# Nanobody design against the KEOPS Pcc1-like subunit

The target is the Pcc1-like subunit of the KEOPS complex from a Candidatus Bathyarchaeota archaeon, or possibly one domain of it. The site spans a helical stretch rich in acidic residues and neighbouring strands that mix hydrophobic and charged side chains.

Target sequence: MERVDPSGPVYAEITIDLPGDLADVMEGSLAPEVERPTSERSQVEVVAGEGKLVIRIKASDVAALRAAVNSYLRWVGAILDVVGSIE

Starting nanobody (VHH): QVQLQESGGGLVQAGGSLRLSCAASGTTSSISRAGWYRQAPGKEREFVATIRRSGYTKYADSVKGRFTISRDNAKNTVYLQMNSLKPEDTAVYYCAVPDISESGFGNEFPYWGQGTQVTVSS

Modelled complex:
């Protein structure tokens, strides 16, 4: 495991193009997790609109950033699998 | 540039009800998230409620069960139904929205209305 860089916060922004109302569905599915009290290691915000879902992450270090990115992309993938099963 | 206009404030007796409205203009998109905040004289502005585009809501403990936030996406309007009002609810109520193109973290709301006064008498 690589050592965490202590030099300050790190950021990621993930933009996903989504058709129709799917971005709104995704935002609603992620909202409970985003609205929980911020962990000491990361903050996350989700915005939906204009056929896009944007996930913004601020983390204290690279390890926290990786954990948050992995968690949210896994969650997004699971939701997309559910939506895809009903098309 | 988003502009917000609050309305619906006024003087009401304790136990009464008021409904606040916040109309957003200067954007063609539905607002992604909106909130109500309030400020009593000499105090800091405090959180009251938020609602997301999806309909997910969050409330301050002091207003749960008495206040209901709602929205009409077609009109770009957010509402705050205030029931069972108490004198401690007296404040200027502000509506606030984030910039959806520059969404911040936590309670970062760059756009605020001018406020509407709510006064609850005993």
């Amino acid at each position: 495991m690589e050592r965490v860089d202590p030099s300050g916060p790190v950021y990621a922004e993930i933009t996903i193009d989504l058709p129709g109302d799917l971005a709104d569905v995704m935002e609603g599915s992620l909202a409970p997790e985003v609205e929980r009290p911020t962990s000491e290691r990361s903050q996350v915000e989700v915005v939906a609109g204009e056929g896009k879902l944007v996930i913004r992450i601020k983390a204290s270090d690279v390890a926290a950033l990786r954990a948050a990115v992995n968690s949210y992309l896994r969650w997004v993938g699971a939701i997309l699998d559910v939506v895809g099963s009903i098309e | 540039q988003v502009q917000l206009q609050e309305s619906g404030g006024g003087l009401v007796q304790a136990g009464g009800s008021l409904r606040l409205s916040c109309a957003a203009s200067g954007t063609t998109s539905s607002i992604s998230r909106a909130g109500w905040y309030r400020q009593a004289p000499g105090k800091e502005r405090e959180f009251v409620a938020t609602i997301r585009r999806s309909g997910y809501t969050k409330y301050a403990d002091s207003v749960k069960g008495r206040f209901t936030i709602s929205r009409d996406n077609a009109k770009n309007t957010v509402y705050l139904q205030m029931n069972s009002l108490k004198p401690e609810d007296t404040a200027v109520y502000y509506c606030a929205v984030p910039d959806i193109s520059e969404s911040g973290f936590g309670n970062e709301f760059p756009y605020w209305g001018q406020g509407t006064q709510v006064t609850v008498s005993s």

The structures are models, and every effect on binding comes from a calculation on the interface rather than an experiment. Numbering is sequential along each chain, not by an antibody scheme. Each trial mutates the template, meaning the best nanobody so far.

## Trial 1: F105K

Phe105 in CDR3 lies against target strand residues Gln43, Val44, Arg56, Ile57 and Lys58. With lysine in its place, computed binding goes down, and the template stays. The variant cannot be placed reliably. Lysine probably gives up the ring's broad packing while bringing positive charge near target Arg56 and Lys58.

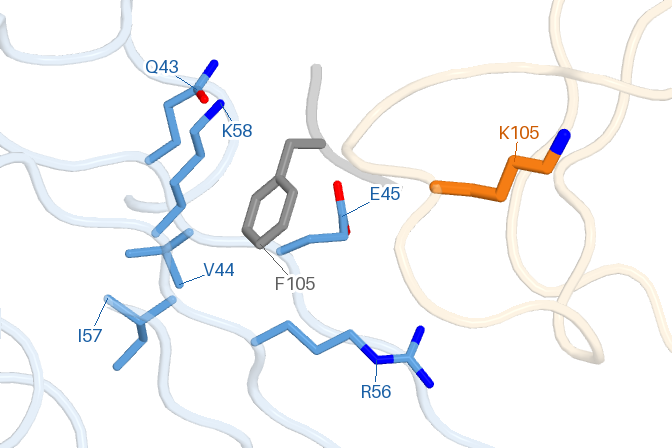
F105K overlaid on the template pose, with the old side chain gray, the new one orange and target residues, including Gln43, Arg56 and Lys58, blue. Only one of the repeated predictions is pictured each time, with dashes for its possible hydrogen bonds; the description keeps to bonds found in a majority of the models.

## Trial 2: R52Y

Arg52 in CDR2 forms salt bridges with target Glu27, Glu35 and Glu45 and a hydrogen bond to the Val46 backbone. The tyrosine variant is predicted to bind better and becomes the template.

Tyr52 rests against target Glu27, Ala31 and Glu35 and hydrogen-bonds to Glu35. Elsewhere, binder Ser32, Pro98 and Asp99 gain contacts, while Arg53 and Ser54 lose hydrogen bonds. A ring with a polar tip seems to suit this helical face better than a flexible charge, despite the surrounding acids.

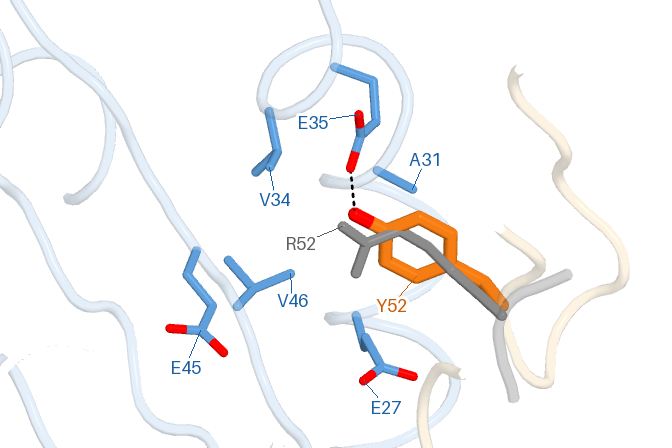
R52Y beside target Glu27, Ala31, Glu35 and Glu45.

## Trial 3: R53P

Arg53 in CDR2 leans on target Asp24 and forms a salt bridge with it. Predicted affinity is far lower with proline, so the template is unchanged. No dependable binding mode emerges. Proline removes the charge pair and restricts the backbone, either of which could be responsible.

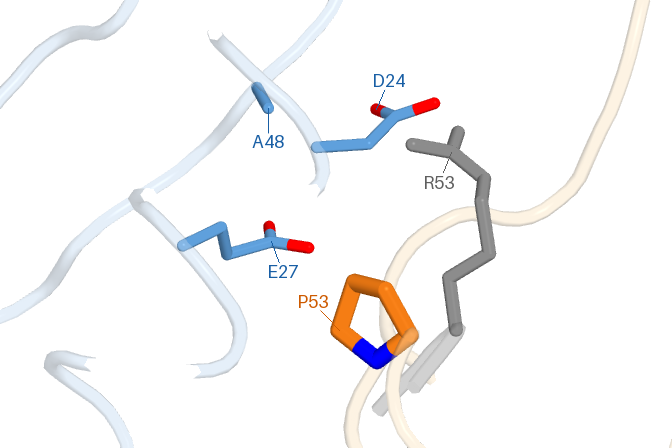
R53P overlaid on the template pose near target Asp24, Glu27 and Ala48.

## Trial 4: S30T, S54G and F105W

Ser30 in CDR1 has no stable contact, Ser54 in CDR2 grazes target Gly28, and binder Phe105 covers target Tyr11, Gln43, Arg56, Ile57 and Lys58. The combination scores far below the template and is dropped. Its placement is uncertain. Tryptophan may be too bulky, or glycine may loosen CDR2, but the effects cannot be separated.

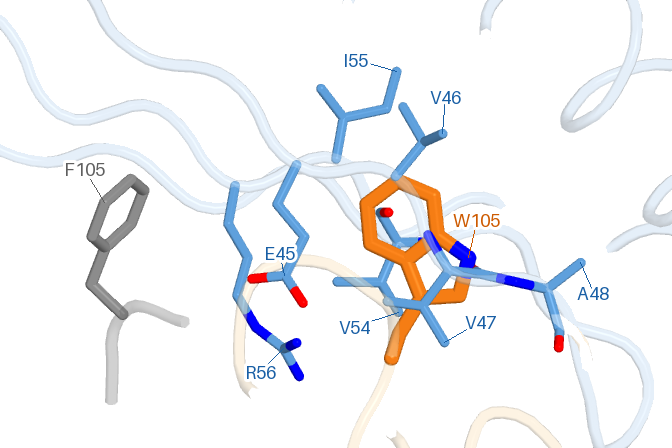
F105W overlaid on the template pose near target Glu45, Val47, Val54 and Arg56.

## Trial 5: S32F and D99M

Ser32 in CDR1 hydrogen-bonds to target Glu27, and Asp99 in CDR3 makes a backbone hydrogen bond to target Arg56. Together the mutations are predicted to be very harmful, and neither is kept. The model settles on no trustworthy pose. One possibility is that phenylalanine crowds a polar spot that accommodates serine.

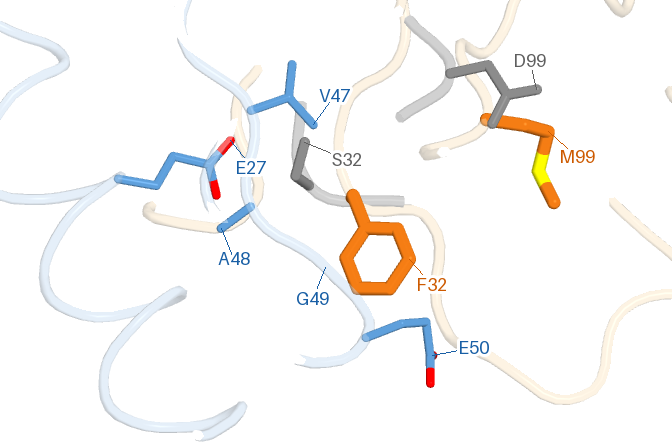
S32F and D99M with target Glu27, Val47 and Glu50.

## Trial 6: S30Q and Y52E

Binder Ser30 has no regular partner, whereas Tyr52 sits on target Glu27, Ala31 and Glu35. Computed binding goes down sharply, and the template stands. The complex cannot be modelled with confidence. Y52E is the likelier cause, since it removes the ring and puts a negative charge among target glutamates.

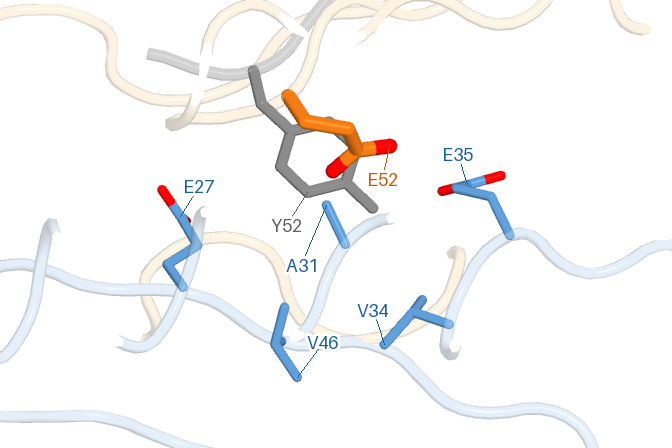
Y52E overlaid on the template pose near target Glu27, Ala31 and Glu35.

## Trial 7: S101Q

Ser101 in CDR3 makes no lasting contact with the target. Glutamine is predicted to be harmless but offers no clear gain, so serine stays. Gln101 only brushes target Glu50 and Arg56, which suggests that this side chain lies at a tolerant edge of the interface.

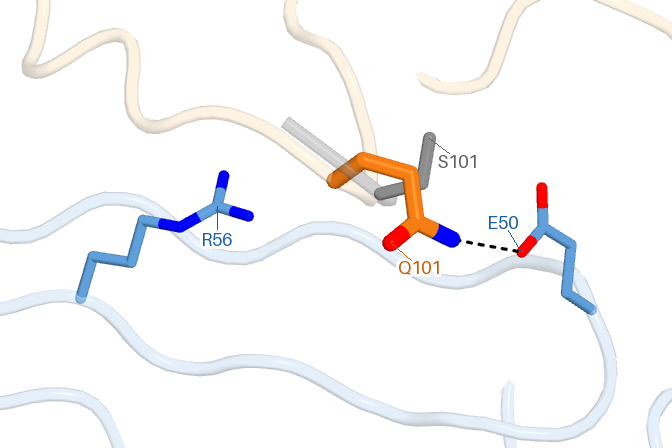
S101Q beside target Glu50 and Arg56.

## Trial 8: S54L, S101P and F105H

In the binder, Ser54 lightly touches target Gly28, Ser101 has no steady partner, and Phe105 covers the strand patch around target Ile57. The variant is predicted to bind much worse and is set aside. With no reliable pose, the cause is open: leucine may crowd the helix, proline may bend CDR3, or the more polar histidine may pack poorly.

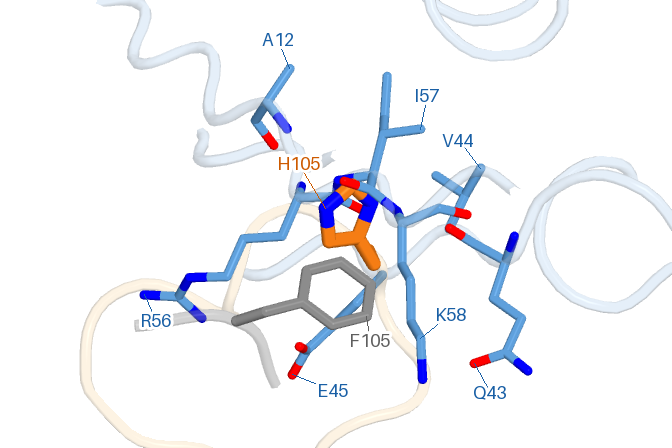
F105H overlaid on the template pose near target Gln43, Arg56, Ile57 and Lys58.

## Trial 9: R33M

Arg33 in CDR1 lies along target Glu45, forms a salt bridge with it and hydrogen-bonds to the Val46 backbone. The methionine variant scores far below the template, so arginine stays. No convincing pose is found. Methionine is also long but can make neither polar interaction, which suggests that arginine's charged, hydrogen-bonding head matters here.

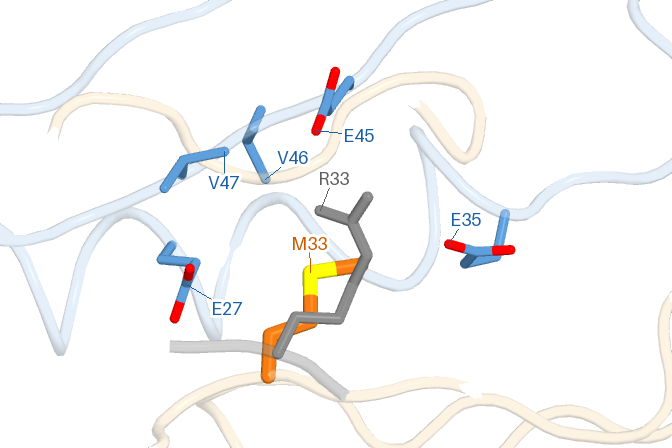
R33M overlaid on the template pose near target Glu35, Glu45 and Val46.

## Trial 10: R33Y and R53F

Binder Arg33 and Arg53 pair with target Glu45 and Asp24, respectively. With both turned aromatic, predicted affinity is much lower, and the template is retained. The binding mode is unresolved. The rings presumably fail to replace the polar contacts, and the loss of Arg33 alone might be enough, given trial 9.

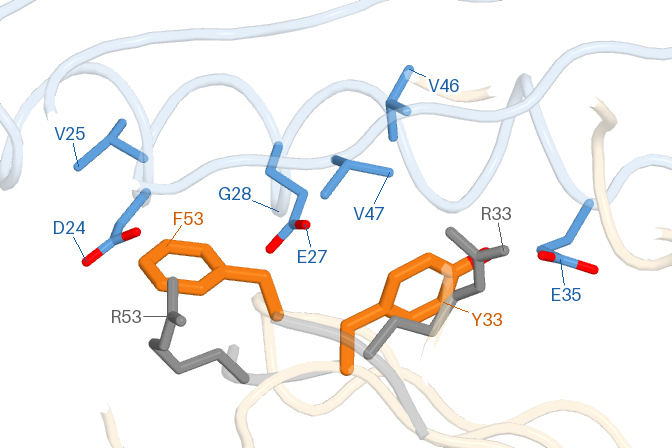
R33Y and R53F overlaid on the template pose near target Asp24, Glu27, Glu35 and Val46.

## Trial 11: P98K and N107D

In CDR3, Pro98 rests on target Val47, while Asn107 has no consistent contact. Computed binding goes up by a large margin, and both mutations enter the template.

Lys98 forms a salt bridge with target Glu45, although it also approaches the like charge of target Arg56. Binder Arg33 loses its own bridge to Glu45, and Asp99 loses its backbone bond. Binder Ser32 shifts from target Glu27 to Val47, and CDR2 gains contacts with target Asp24 and Glu27. Asp107 has no stable partner, so Lys98 is the more plausible contributor, though it is not tested alone.

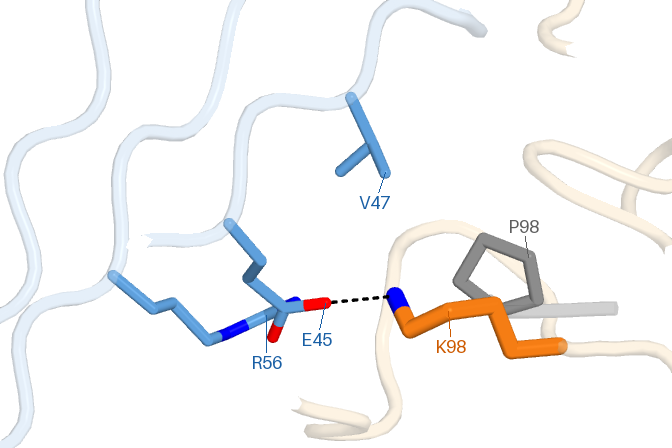
P98K beside target Glu45, Val47 and Arg56.

## Trial 12: S54E, K58R and F105Y

Binder Ser54 now nestles against target Asp24 and Glu27, hydrogen-bonding to the latter. The binder's Lys58, in CDR2, bonds to both the charge and the backbone of target Glu35, and its Phe105 covers the strand patch. The set is predicted to be strongly harmful and is not kept. No pose is dependable, but glutamate beside the target's acids would probably be repelled. The other mutations may also contribute.

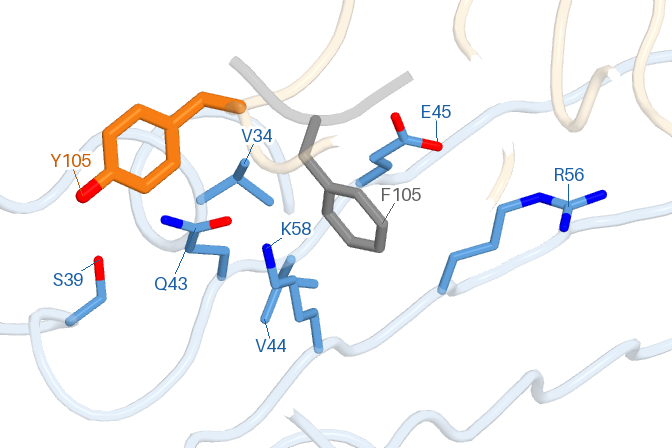
F105Y with target Gln43, Val44, Glu45, Arg56 and Lys58.

## Trial 13: S54P and G104R

Binder Ser54 hydrogen-bonds to target Glu27 through both backbone and side chain, and Gly104 in CDR3 makes a backbone hydrogen bond to target Glu45. This variant is predicted to bind far worse, leaving the template as it is.

Pro54 holds no stable contact, and Arg104 merely grazes Glu45. Binder Tyr52 loses its hydrogen bond to target Glu35. Binder Arg33 gains salt bridges to Glu35 and Glu45, but these apparently cannot make up for the lost hydrogen bonds and packing.

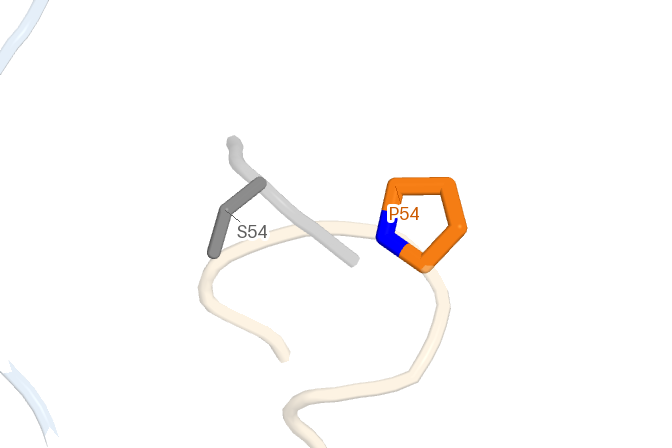
S54P with the template overlaid on the variant's pose and no target residue close enough to draw.

## Trial 14: Y52L and E102Q

Binder Tyr52 spans target Glu27, Ala31 and Glu35, and Glu102 in CDR3 makes a backbone hydrogen bond to target Arg56. Predicted affinity is far lower, and both mutations are discarded.

Gln102 keeps the backbone bond, but Leu52 reaches only Glu27, and binder Lys58 loses its hydrogen bond to the Glu35 backbone. This points to Y52L, as leucine lacks tyrosine's reach and hydroxyl.

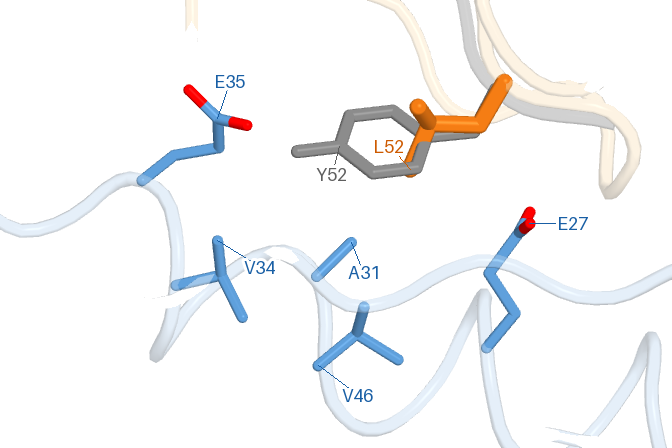
Y52L beside target Glu27, Ala31 and Glu35.

## Trial 15: R53H, D99E and S101Q

Binder Arg53 has a salt bridge to target Asp24 and a backbone hydrogen bond to Glu27. In CDR3, Asp99 has no steady partner and Ser101 skims target Arg56. The variant scores above the template and replaces it.

His53 hydrogen-bonds to Asp24, keeps the Glu27 bond and adds packing against target Ala48 and Gly49. Gln101 makes a backbone hydrogen bond to Arg56, Glu99 has no lasting contact, and binder Ser30 gains hydrogen bonds to target Glu50. Histidine's compact, polar ring may explain the gain, especially as S101Q alone is neutral on an earlier template, but no mutation is isolated here.

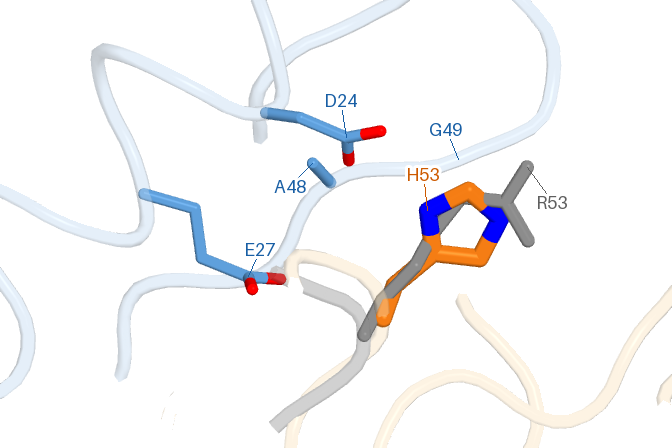
R53H beside target Asp24, Glu27, Ala48 and Gly49.

## Trial 16: Y52F, Y56V and F105Y

Binder Tyr52 lies on the helix and hydrogen-bonds to target Glu35. Its CDR2 neighbour Tyr56 covers target Ala31 and Pro32, while binder Phe105 sits on the strands. Computed binding goes down steeply, and the template holds.

Phe52 touches only target Glu27, Val56 meets target Gly28 instead of Ala31 and Pro32, and binder Lys98 loses its packing against target Glu45. Tyr105 retains the phenylalanine's contacts, so the CDR2 mutations are the likelier cause.

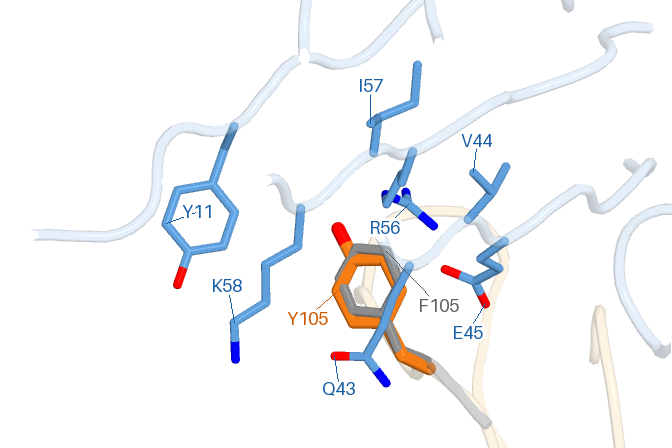
F105Y with target Tyr11, Gln43, Arg56, Ile57 and Lys58.

## The best design and what the predictions favor

The best design comes from trial 15. It carries R52Y, R53H, P98K, D99E, S101Q and N107D and is predicted to bind far better than the starting nanobody.

Final sequence: QVQLQESGGGLVQAGGSLRLSCAASGTTSSISRAGWYRQAPGKEREFVATIYHSGYTKYADSVKGRFTISRDNAKNTVYLQMNSLKPEDTAVYYCAVKEIQESGFGDEFPYWGQGTQVTVSS

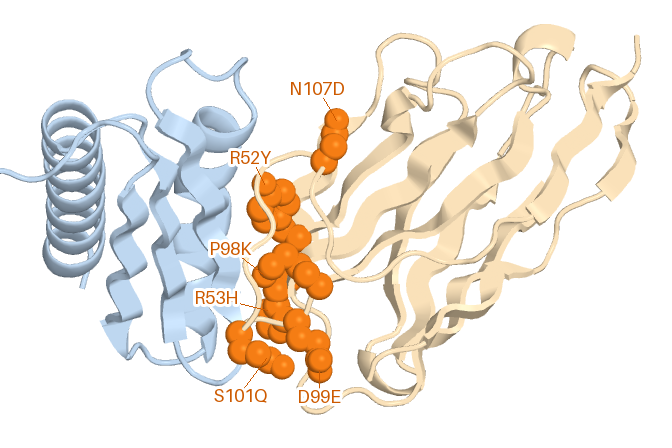
The final complex, with the target pale blue, the binder pale orange and side chains that differ from the start as orange spheres.

Against the target's acidic helical face, the predictions favor a CDR2 that combines packing with hydrogen bonds: tyrosine at 52, a hydrogen-bond donor such as histidine or arginine at 53, and a small serine at 54. Binder Tyr56 covers target Ala31 and Pro32, and binder Lys58 pairs with target Glu35.

Along the strands, they favor a CDR3 with lysine at 98 facing target Glu45, phenylalanine at 105, and backbone hydrogen bonds from positions 100 to 102 and Gly104. Binder Ile100 adds hydrophobic packing, while positions 99, 101 and 107 accept some polar substitutions. Binder Arg33 is worth keeping, although the final contacts do not explain why.

In the binder, the predictions argue against lysine at 105, proline at 53 and methionine at 33. Less certainly, because the evidence comes from combined mutations, they also disfavor acids at 52 or 54, proline at 54, loss of the Tyr52 hydroxyl, and bulky side chains at 32 or 104.